# Computational Note: Serial Replacements in a Nanobody Against a RimJ/RimL Family N-Acetyltransferase

The target was a RimJ/RimL family protein N-acetyltransferase from Bacteroidota.

Target sequence: MKILTESDRIYLREILPTDKHAMFELDSDPEVHTFLGNHPVKTIEEAVHQIEFIRDQYVKNGVGRLAIIEKSTNEFVGWAGLKLMTTPVNNRFGHYDLGYRLIKRYWGKGFATEAAYASLSYGFSTLGITEIYAIADCRNEASKKVLEKSGLKCVEQFDYEGVPHHWFEITKDVFQELKRNKS

Starting binder, a nanobody numbered sequentially along the chain shown: QVQLVESGGGLVQAGGSLRLACIASGRTSSLQVVAWFRQAPGKEREFVAAILFIVDFPYYGESVKGRFTISRDNAKNTVYLQMNRLKPEDTAVYFCAASAKGFGGSVGPSGYDFWGQGTQVTVSS

This is the structural model for those sequences.
Amino acid sequence: MKILTESDRIYLREILPTDKHAMFELDSDPEVHTFLGNHPVKTIEEAVHQIEFIRDQYVKNGVGRLAIIEKSTNEFVGWAGLKLMTTPVNNRFGHYDLGYRLIKRYWGKGFATEAAYASLSYGFSTLGITEIYAIADCRNEASKKVLEKSGLKCVEQFDYEGVPHHWFEITKDVFQELKRNKS
Amino acid sequence: QVQLVESGGGLVQAGGSLRLACIASGRTSSLQVVAWFRQAPGKEREFVAAILFIVDFPYYGESVKGRFTISRDNAKNTVYLQMNRLKPEDTAVYFCAASAKGFGGSVGPSGYDFWGQGTQVTVSS
């Protein structure tokens, strides 16, 4: 097992084929998909396919969403991390998107913020990425708070697949300044 | 501090092919994306294609997808646009554009810092 990044309570590693039951729990929950187009998976085979798709991105792009593991329990909390966006979002393509998705029982505990911050640190410091972006449905106040607490700034609103979304940005320089000032 | 020069434009009959070249000079090691735009008389500049240097990934506008191919030759600091099955609607001045910004590419012209002078492509019916 290789830990790619971590925080106080969690570590992030590549998603593995053995995560299929946890991924199914995560992605079959309709409440997890409230702001994500409402297409929850219905079978374990769909979760396996999602894992294969993500793992292909590690090979192809050198980056992809990672499993969030709680240190004290070794339980799968959800996934977080960076994705290379190869189709346009807000008229931009080829950028790195920060995302996260947690199993519902882990909501409201600060895990998303820890995972987002750890993902930014990994992207800027280890992968040498210089700018990271994110989007959130304008109605998704919880996601907006996570992104803002992680240091991303909301810079505009745009239409994504017919739904208003916020566009968030952070640069490596801004992140390094925030990291230096954190105490 | 990047200069871009386009070449390869001209007159061609519908159904024909042309190959455009964009030659970059100056501080080219900082470039992250090169794109082609085109502008027909009386119209806005339209995104044609781009190639991202970080992952060597091509991206195409819908009107040219399947007919045009973008590629690069790193040794010559040159990006090519192979244009096949040309239509009269492809008639335009074609501009090469580039950016050193780290956000990837853009379908809008405001995403690019450096521009060439343009090369005319005319497709007769």
């Amino acid at each position: 097992m290789k830990i790619l990044t971590e925080s106080d309570r969690i570590y992030l590693r590549e998603i593995l084929p053995t995560d299929k039951h946890a991924m199914f729990e995560l992605d079959s929950d309709p409440e997890v998909h409230t702001f994500l187009g409402n297409h929850p998976v219905k079978t374990i085979e769909e979760a396996v396919h999602q894992i294969e798709f993500i793992r292909d991105q590690y090979v192809k792009n050198g980056v992809g969403r990672l499993a969030i593991i709680e240190k004290s329990t070794n339980e799968f909390v959800g996934w977080a991390g960076l994705k290379l966006m190869t189709t346009p979002v807000n008229n931009r393509f080829g950028h790195y998107d920060l995302g996260y998705r947690l199993i519902k029982r882990y909501w409201g505990k600060g895990f998303a913020t820890e995972a987002a911050y750890a993902s930014l640190s990994y992207g800027f410091s280890t992968l040498g990425i210089t700018e990271i972006y994110a989007i959130a449905d304008c109605r998704n106040e919880a996601s907006k708070k996570v992104l803002e607490k992680s240091g991303l700034k909301c810079v505009e609103q745009f239409d994504y697949e017919g739904v208003p979304h916020h566009w968030f940005e952070i640069t490596k320089d801004v992140f390094q300044e925030l990291k230096r000032n954190k105490s | 501090q990047v200069q871009l020069v386009e070449s390869g434009g001209g007159l061609v009959q519908a159904g024909g092919s042309l190959r455009l070249a964009c030659i970059a000079s100056g501080r080219t090691s900082s470039l992250q994306v090169v794109a082609w735009f085109r502008q027909a008389p009386g119209k806005e500049r339209e995104f044609v294609a781009a190639i991202l240097f970080i992952v060597d990934f091509p991206y195409y506008g819908e009107s040219v997808k399947g007919r045009f191919t973008i590629s690069r030759d790193n040794a010559k600091n040159t990006v090519y646009l192979q244009m096949n099955r040309l239509k009269p609607e492809d008639t335009a001045v074609y501009f090469c554009a580039a950016s050193a910004k780290g956000f990837g590419g853009s379908v809008g012209p405001s995403g690019y810092d450096f521009w060439g002078q343009g090369t005319q492509v005319t497709v007769s019916s």

Every structure and every binding outcome below was computed from predicted models; nothing was measured.

## 1. Leu52 to Ile with Gly105 to Asp

The starting design was the first incumbent. In its CDR2, Leu52 packed against the target's Phe93 and Gly94; in CDR3, Gly105 paired backbone to backbone with Phe93. Under the Leu52 to Ile, Gly105 to Asp variant, interaction with the target was predicted to be disfavoured, and the incumbent stayed. Neither new residue could be placed reliably. Aspartate probably suited the surroundings of nonpolar Phe93 poorly, though the two effects cannot be separated.

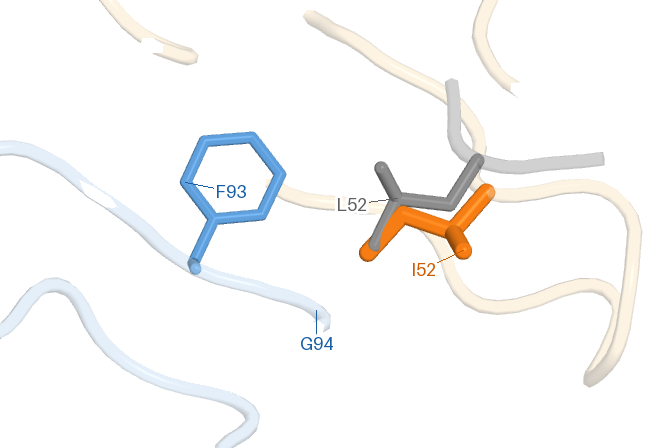
Leu52 to Ile in close-up, old side chain gray and new one orange, with the target's Phe93 and Gly94 in blue. The close-ups each come from a single predicted structure, whose polar contacts are dashed; the description keeps to bonds found in a majority of the models.

## 2. Gly104 to Ile with Tyr112 to Leu

Both CDR3 residues sat at the edge of the contact, Gly104 lightly touching the target's Phe93 and Gly94, and Tyr112 lightly touching Phe93. Binding with Gly104 to Ile and Tyr112 to Leu was predicted to worsen greatly, so neither was kept. The model offered no dependable position for either side chain. Added bulk at Gly104 and the lost aromatic ring at Tyr112 are both plausible causes.

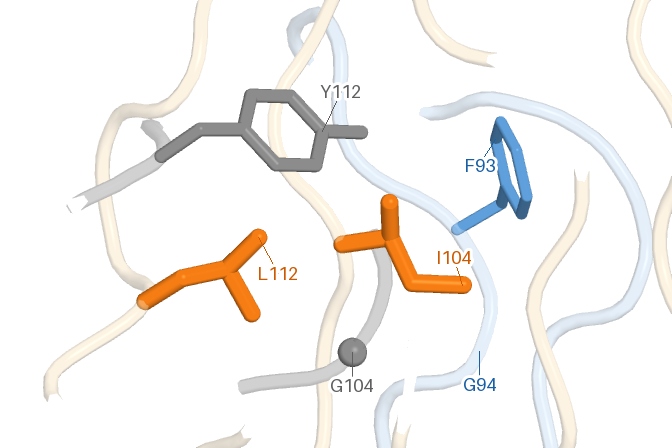
Gly104 to Ile and Tyr112 to Leu, shown with the target's Phe93 and Gly94.

## 3. Ala50 to Asp with Phe103 to Gly

Ala50, in CDR2, packed on the target's Phe93, while Phe103, in CDR3, packed on Tyr133. For the Ala50 to Asp, Phe103 to Gly variant, predicted target affinity was lower than the incumbent's, and both replacements were dropped. No trustworthy contacts were modelled for either. The pair probably cost nonpolar contact, since aspartate brought a charge and glycine has no side chain.

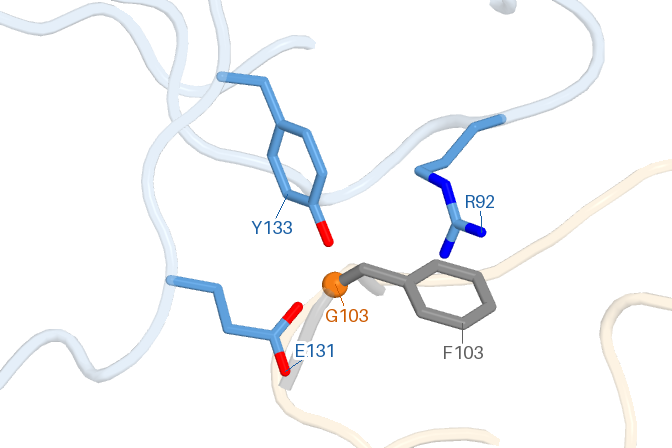
Phe103 to Gly, shown with the target's Arg92, Glu131 and Tyr133.

## 4. Gly104 to Lys with Gly105 to Glu

Gly104 grazed the target's Phe93 and Gly94, and Gly105 held its backbone pairing with Phe93. The Gly104 to Lys, Gly105 to Glu variant was predicted to be a much looser binder than the incumbent, which remained in place. The new residues had no settled placement. Two long, charged side chains probably fitted badly where glycines had lain beside Phe93.

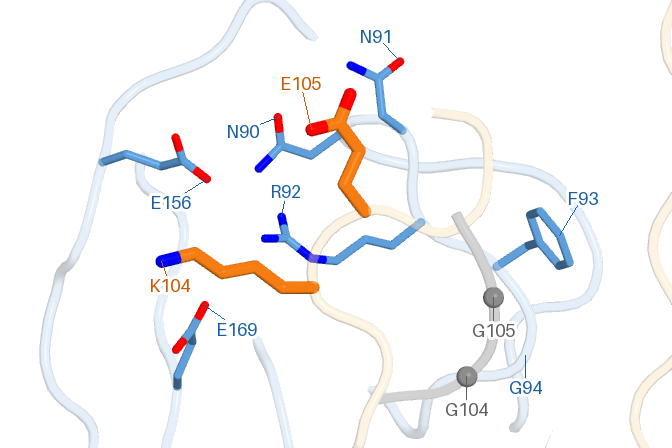
Gly104 to Lys and Gly105 to Glu, laid onto the earlier design's pose, with target residues including Asn91, Arg92, Phe93, Gly94 and Glu169.

## 5. Val55 to Ile

Val55, in CDR2, packed on the target's Leu84. Under the Val55 to Ile variant, made alone, interaction with the target was predicted to be favoured, and Ile55 was carried forward in a new incumbent. Ile55 still packed on Leu84. The slightly larger nonpolar side chain probably filled this contact better, and with no second replacement, the predicted gain belongs to this one.

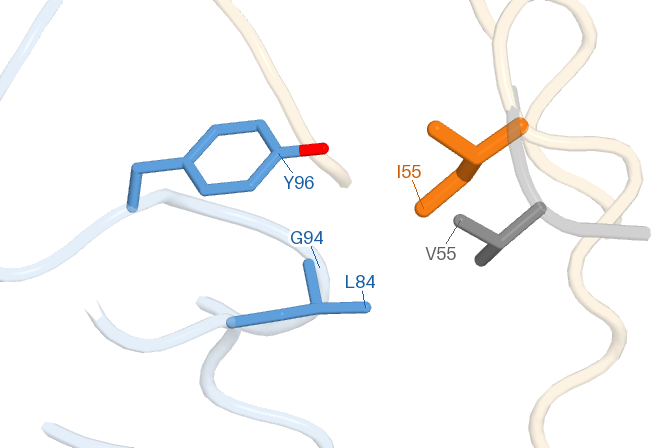
Val55 to Ile, shown with the target's Leu84, Gly94 and Tyr96.

## 6. Gly104 to Ser with Gly105 to Tyr

In the incumbent, Gly104 lightly touched the target's Phe93, Gly94 and His95, and Gly105 kept its backbone pairing with Phe93. Binding with Gly104 to Ser and Gly105 to Tyr was predicted to worsen greatly, and both glycines were retained. Neither newcomer was positioned with confidence. The bulk of tyrosine is a likely problem, but the serine may have contributed.

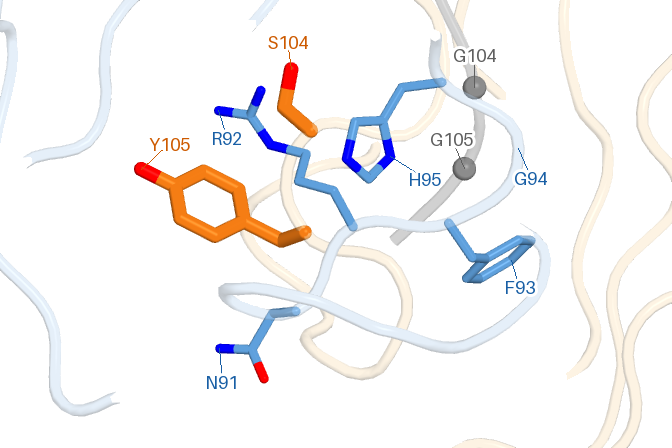
Gly104 to Ser and Gly105 to Tyr, laid onto the earlier design's pose, with the target's Asn91, Arg92, Phe93, Gly94 and His95.

## 7. Ala50 to Met with Leu52 to Trp

Ala50 packed on the target's Phe93, and Leu52 on Phe93 and Gly94. For the Ala50 to Met, Leu52 to Trp variant, predicted target affinity was far lower than the incumbent's, and neither replacement was adopted. The model could not settle the new side chains. Both were nonpolar, so size is the likelier difficulty: together they added much bulk around Phe93.

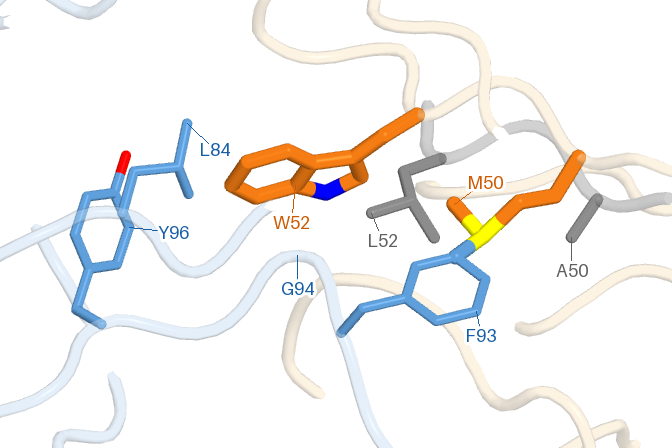
Ala50 to Met and Leu52 to Trp, shown with the target's Leu84, Phe93, Gly94 and Tyr96.

## 8. Phe103 to Ala with Gly105 to Asp

Phe103 now packed on the target's Tyr96, and Gly105 paired through its backbone with Phe93. The Phe103 to Ala, Gly105 to Asp variant was predicted to be a much looser binder than the incumbent, which was unchanged. No reliable contacts appeared at either position. Alanine removed the aromatic ring and aspartate introduced a charge; either could account for the loss.

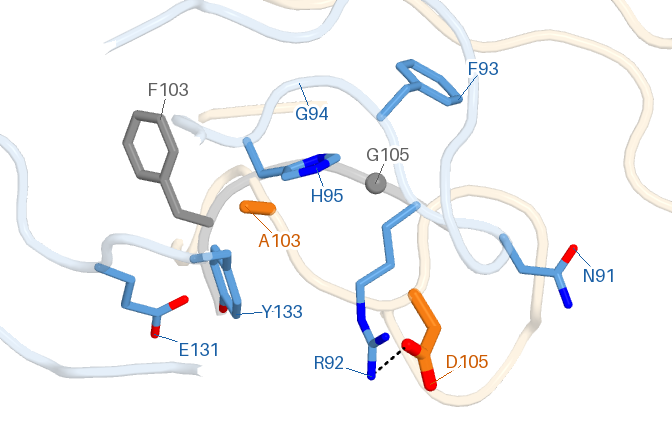
Phe103 to Ala and Gly105 to Asp, with target residues including Phe93, Glu131 and Tyr133.

## 9. Gly105 to Asp with Val107 to Thr

Besides the pairing of Gly105 with the target's Phe93, the incumbent had Val107, in CDR3, paired backbone to backbone with Asn91 and packed on Asn91 and Phe93. Under the Gly105 to Asp, Val107 to Thr variant, interaction with the target was predicted to be strongly disfavoured, and both were rejected. Their placement was uncertain. Both replacements raised polarity beside Phe93, which probably weakened nonpolar packing.

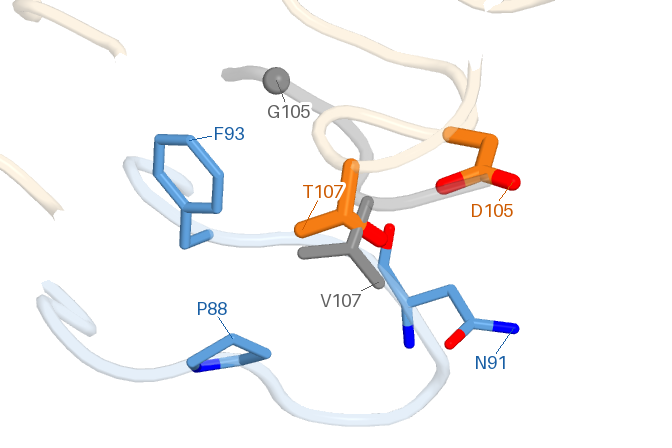
Gly105 to Asp and Val107 to Thr, shown with the target's Pro88, Asn91 and Phe93.

## 10. Leu52 to Val with Gly102 to Tyr

Leu52 packed on the target's Phe93 and Gly94; Gly102, in CDR3, lightly touched Glu131 and Tyr133. Binding with Leu52 to Val and Gly102 to Tyr was predicted to improve, and both entered the new incumbent. Val52 kept Phe93 but not Gly94, which Ile55 now packed on. Tyr102 packed on Arg92, and Phe57 gained contact with Phe93. Tyrosine's added surface may have helped, but the pair was not separated.

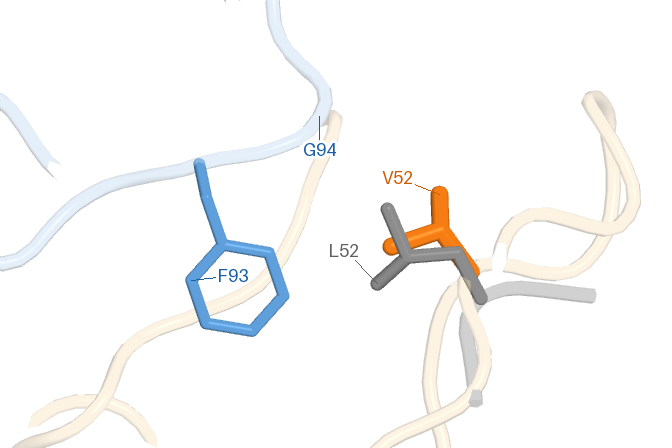
Leu52 to Val, shown with the target's Phe93 and Gly94.

## 11. Tyr59 to Trp with Tyr112 to Phe

Tyr59, in CDR2, packed on the target's Pro88 and Phe93, while Tyr112 only grazed Phe93. For the Tyr59 to Trp, Tyr112 to Phe variant, predicted target affinity was far lower than the incumbent's, and both tyrosines stayed. Neither replacement had a dependable pose. Aromaticity was preserved at both sites, so tryptophan's greater size or phenylalanine's missing hydroxyl may have mattered.

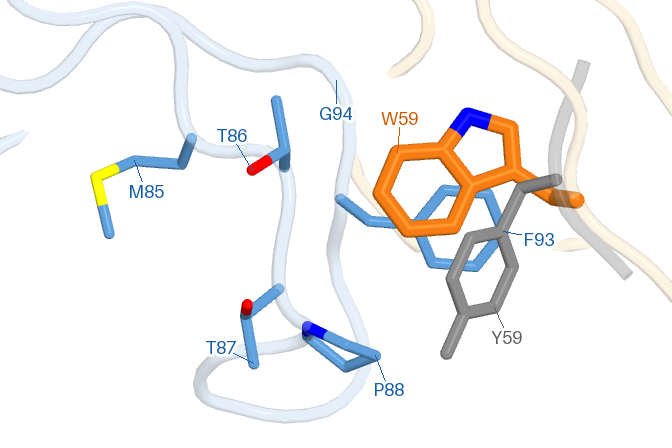
Tyr59 to Trp, shown with target residues including Thr86, Pro88 and Phe93.

## 12. Ile54 to Ser with Gly108 to Leu

Neither Ile54, in CDR2, nor Gly108, in CDR3, had a lasting contact with the target. The Ile54 to Ser, Gly108 to Leu variant was predicted to be a tighter binder than the incumbent, and both replacements were carried forward. Leu108 packed on Asn91, Ser54 still touched nothing steadily, and Phe57 lost its packing on Phe93. The new leucine contact is one possible source of the gain, but Ser54 cannot be excluded.

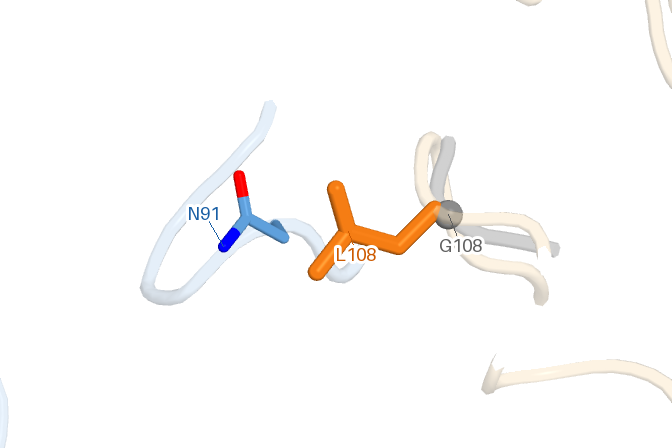
Gly108 to Leu, shown with the target's Asn91.

## 13. Val34 to Thr with Tyr102 to Ser

Val34, in CDR1, had no steady target contact; Tyr102 packed on the target's Arg92. Under the Val34 to Thr, Tyr102 to Ser variant, interaction with the target was predicted to be essentially unaffected, and the incumbent kept Val34 and Tyr102. Thr34 made no steady contact, and Ser102 only brushed Arg92 and Glu131. The smaller serine gave up packing without a clear predicted penalty, so that contact may count for little.

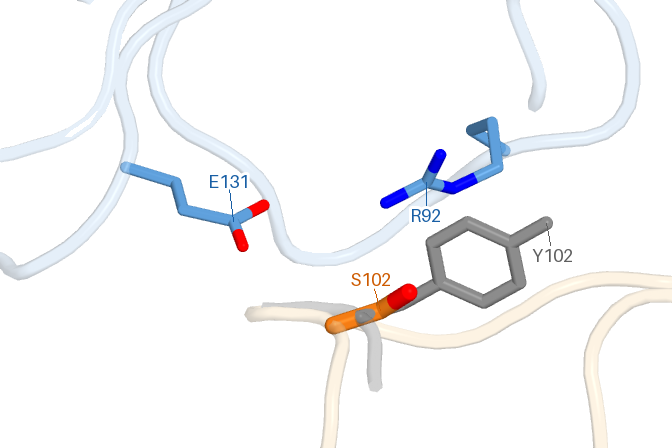
Tyr102 to Ser, shown with the target's Arg92 and Glu131.

## 14. Tyr59 to Gln with Ser106 to Pro

Tyr59 packed on the target's Pro88 and Phe93, and the side chain of Ser106, in CDR3, hydrogen-bonded to the backbone of Asn91. Binding with Tyr59 to Gln and Ser106 to Pro was predicted to worsen greatly, and neither was kept. The new residues were not confidently placed. Glutamine lacks an aromatic ring and proline lacks serine's hydroxyl, so both losses may have contributed.

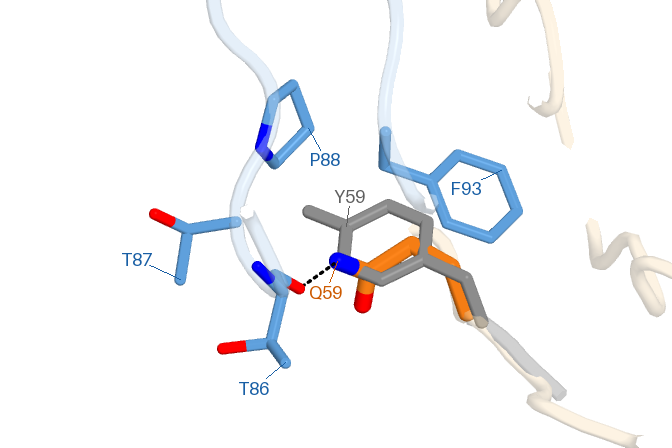
Tyr59 to Gln, shown with the target's Thr86, Thr87, Pro88 and Phe93.

## 15. Gly105 to Asn with Val107 to Gln

Gly105 paired through its backbone with the target's Phe93; Val107 paired with Asn91 and packed on Asn91 and Phe93. For the Gly105 to Asn, Val107 to Gln variant, predicted target affinity was lower than the incumbent's, and both were set aside. Here the new contacts were clear. Both backbone pairings survived, Asn105 added packing on Phe93 and His95 and a backbone hydrogen bond to His95, and Gln107 packed on Pro88 and Phe93. Elsewhere, Tyr102 left Arg92 for Thr130, Glu131 and Thr171, and Phe103 lost Tyr96. These shifts may have outweighed the gains, but the contacts do not settle the matter.

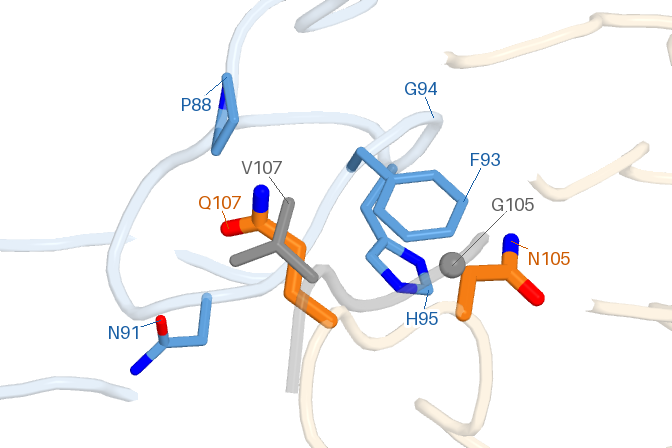
Gly105 to Asn and Val107 to Gln, shown with the target's Pro88, Asn91, Phe93, Gly94 and His95.

## 16. Phe103 to Thr with Val107 to Ile

Phe103 packed on the target's Tyr96 and Glu131, and Val107 kept its pairing with Asn91 and its packing on Asn91 and Phe93. The Phe103 to Thr, Val107 to Ile variant was predicted to be a tighter binder than the incumbent, and both replacements were adopted. Thr103 packed on Glu131 and hydrogen-bonded to it through both backbone and side chain. Ile107 preserved every contact of Val107, while Ile55 kept Leu84 and Gly94 and Phe57 lost Gly94. Threonine's polar group probably suited Glu131, though the isoleucine may share the credit.

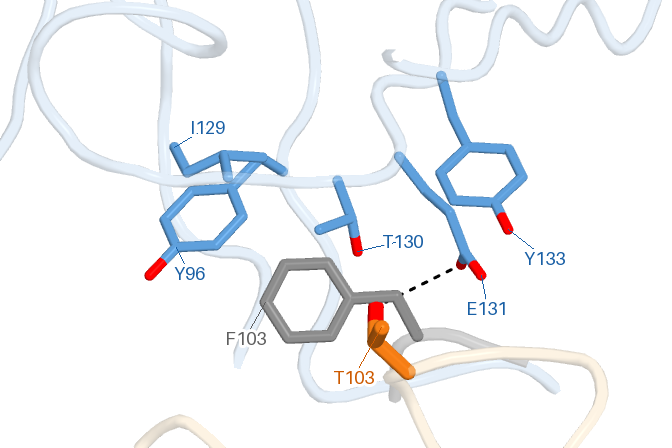
Phe103 to Thr, shown with the target's Tyr96, Ile129, Thr130, Glu131 and Tyr133.

## Final design

The last incumbent was the best design overall, predicted to bind far better than the starting one. It carried Val52, Ser54, Ile55, Tyr102, Thr103, Ile107 and Leu108.

Final binder sequence: QVQLVESGGGLVQAGGSLRLACIASGRTSSLQVVAWFRQAPGKEREFVAAIVFSIDFPYYGESVKGRFTISRDNAKNTVYLQMNRLKPEDTAVYFCAASAKYTGGSILPSGYDFWGQGTQVTVSS

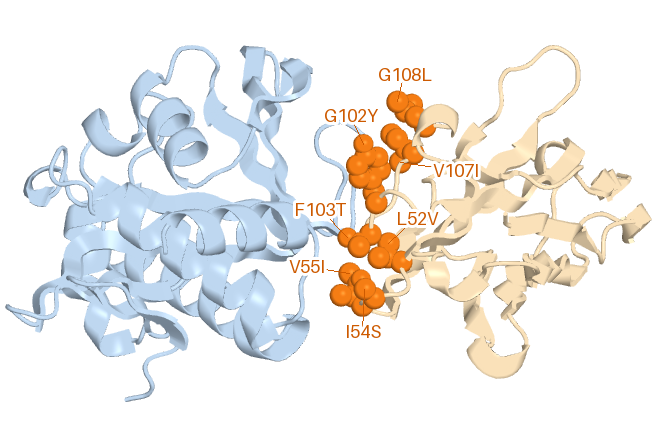
The whole final complex, target pale blue and binder pale orange, with the side chains that differ from the start as orange spheres.

## What this target wants from a binder

The predictions favored a mostly nonpolar surface around the target's Phe93, with CDR2 and CDR3 carrying most of the contact. Position 55 gave the clearest lesson: isoleucine beat valine when tested alone. At 52, valine appeared in a winning pair, whereas isoleucine and tryptophan appeared in losing ones. Small Ala50 and aromatic Tyr59 were best left alone, as both replacements tried at each fell in losing pairs.

In CDR3, the predictions favored glycine at 104 and 105, serine at 106 and tyrosine at 112, though every test there was paired. Position 107 favored a branched nonpolar side chain, valine or isoleucine, over threonine or glutamine. At 103, threonine facing Glu131 looked promising, while glycine and alanine did not. Leucine at 108 may help through Asn91, and position 102 seemed tolerant. The choices to avoid were charge at 50, 104 or 105 and large side chains crowded around Phe93.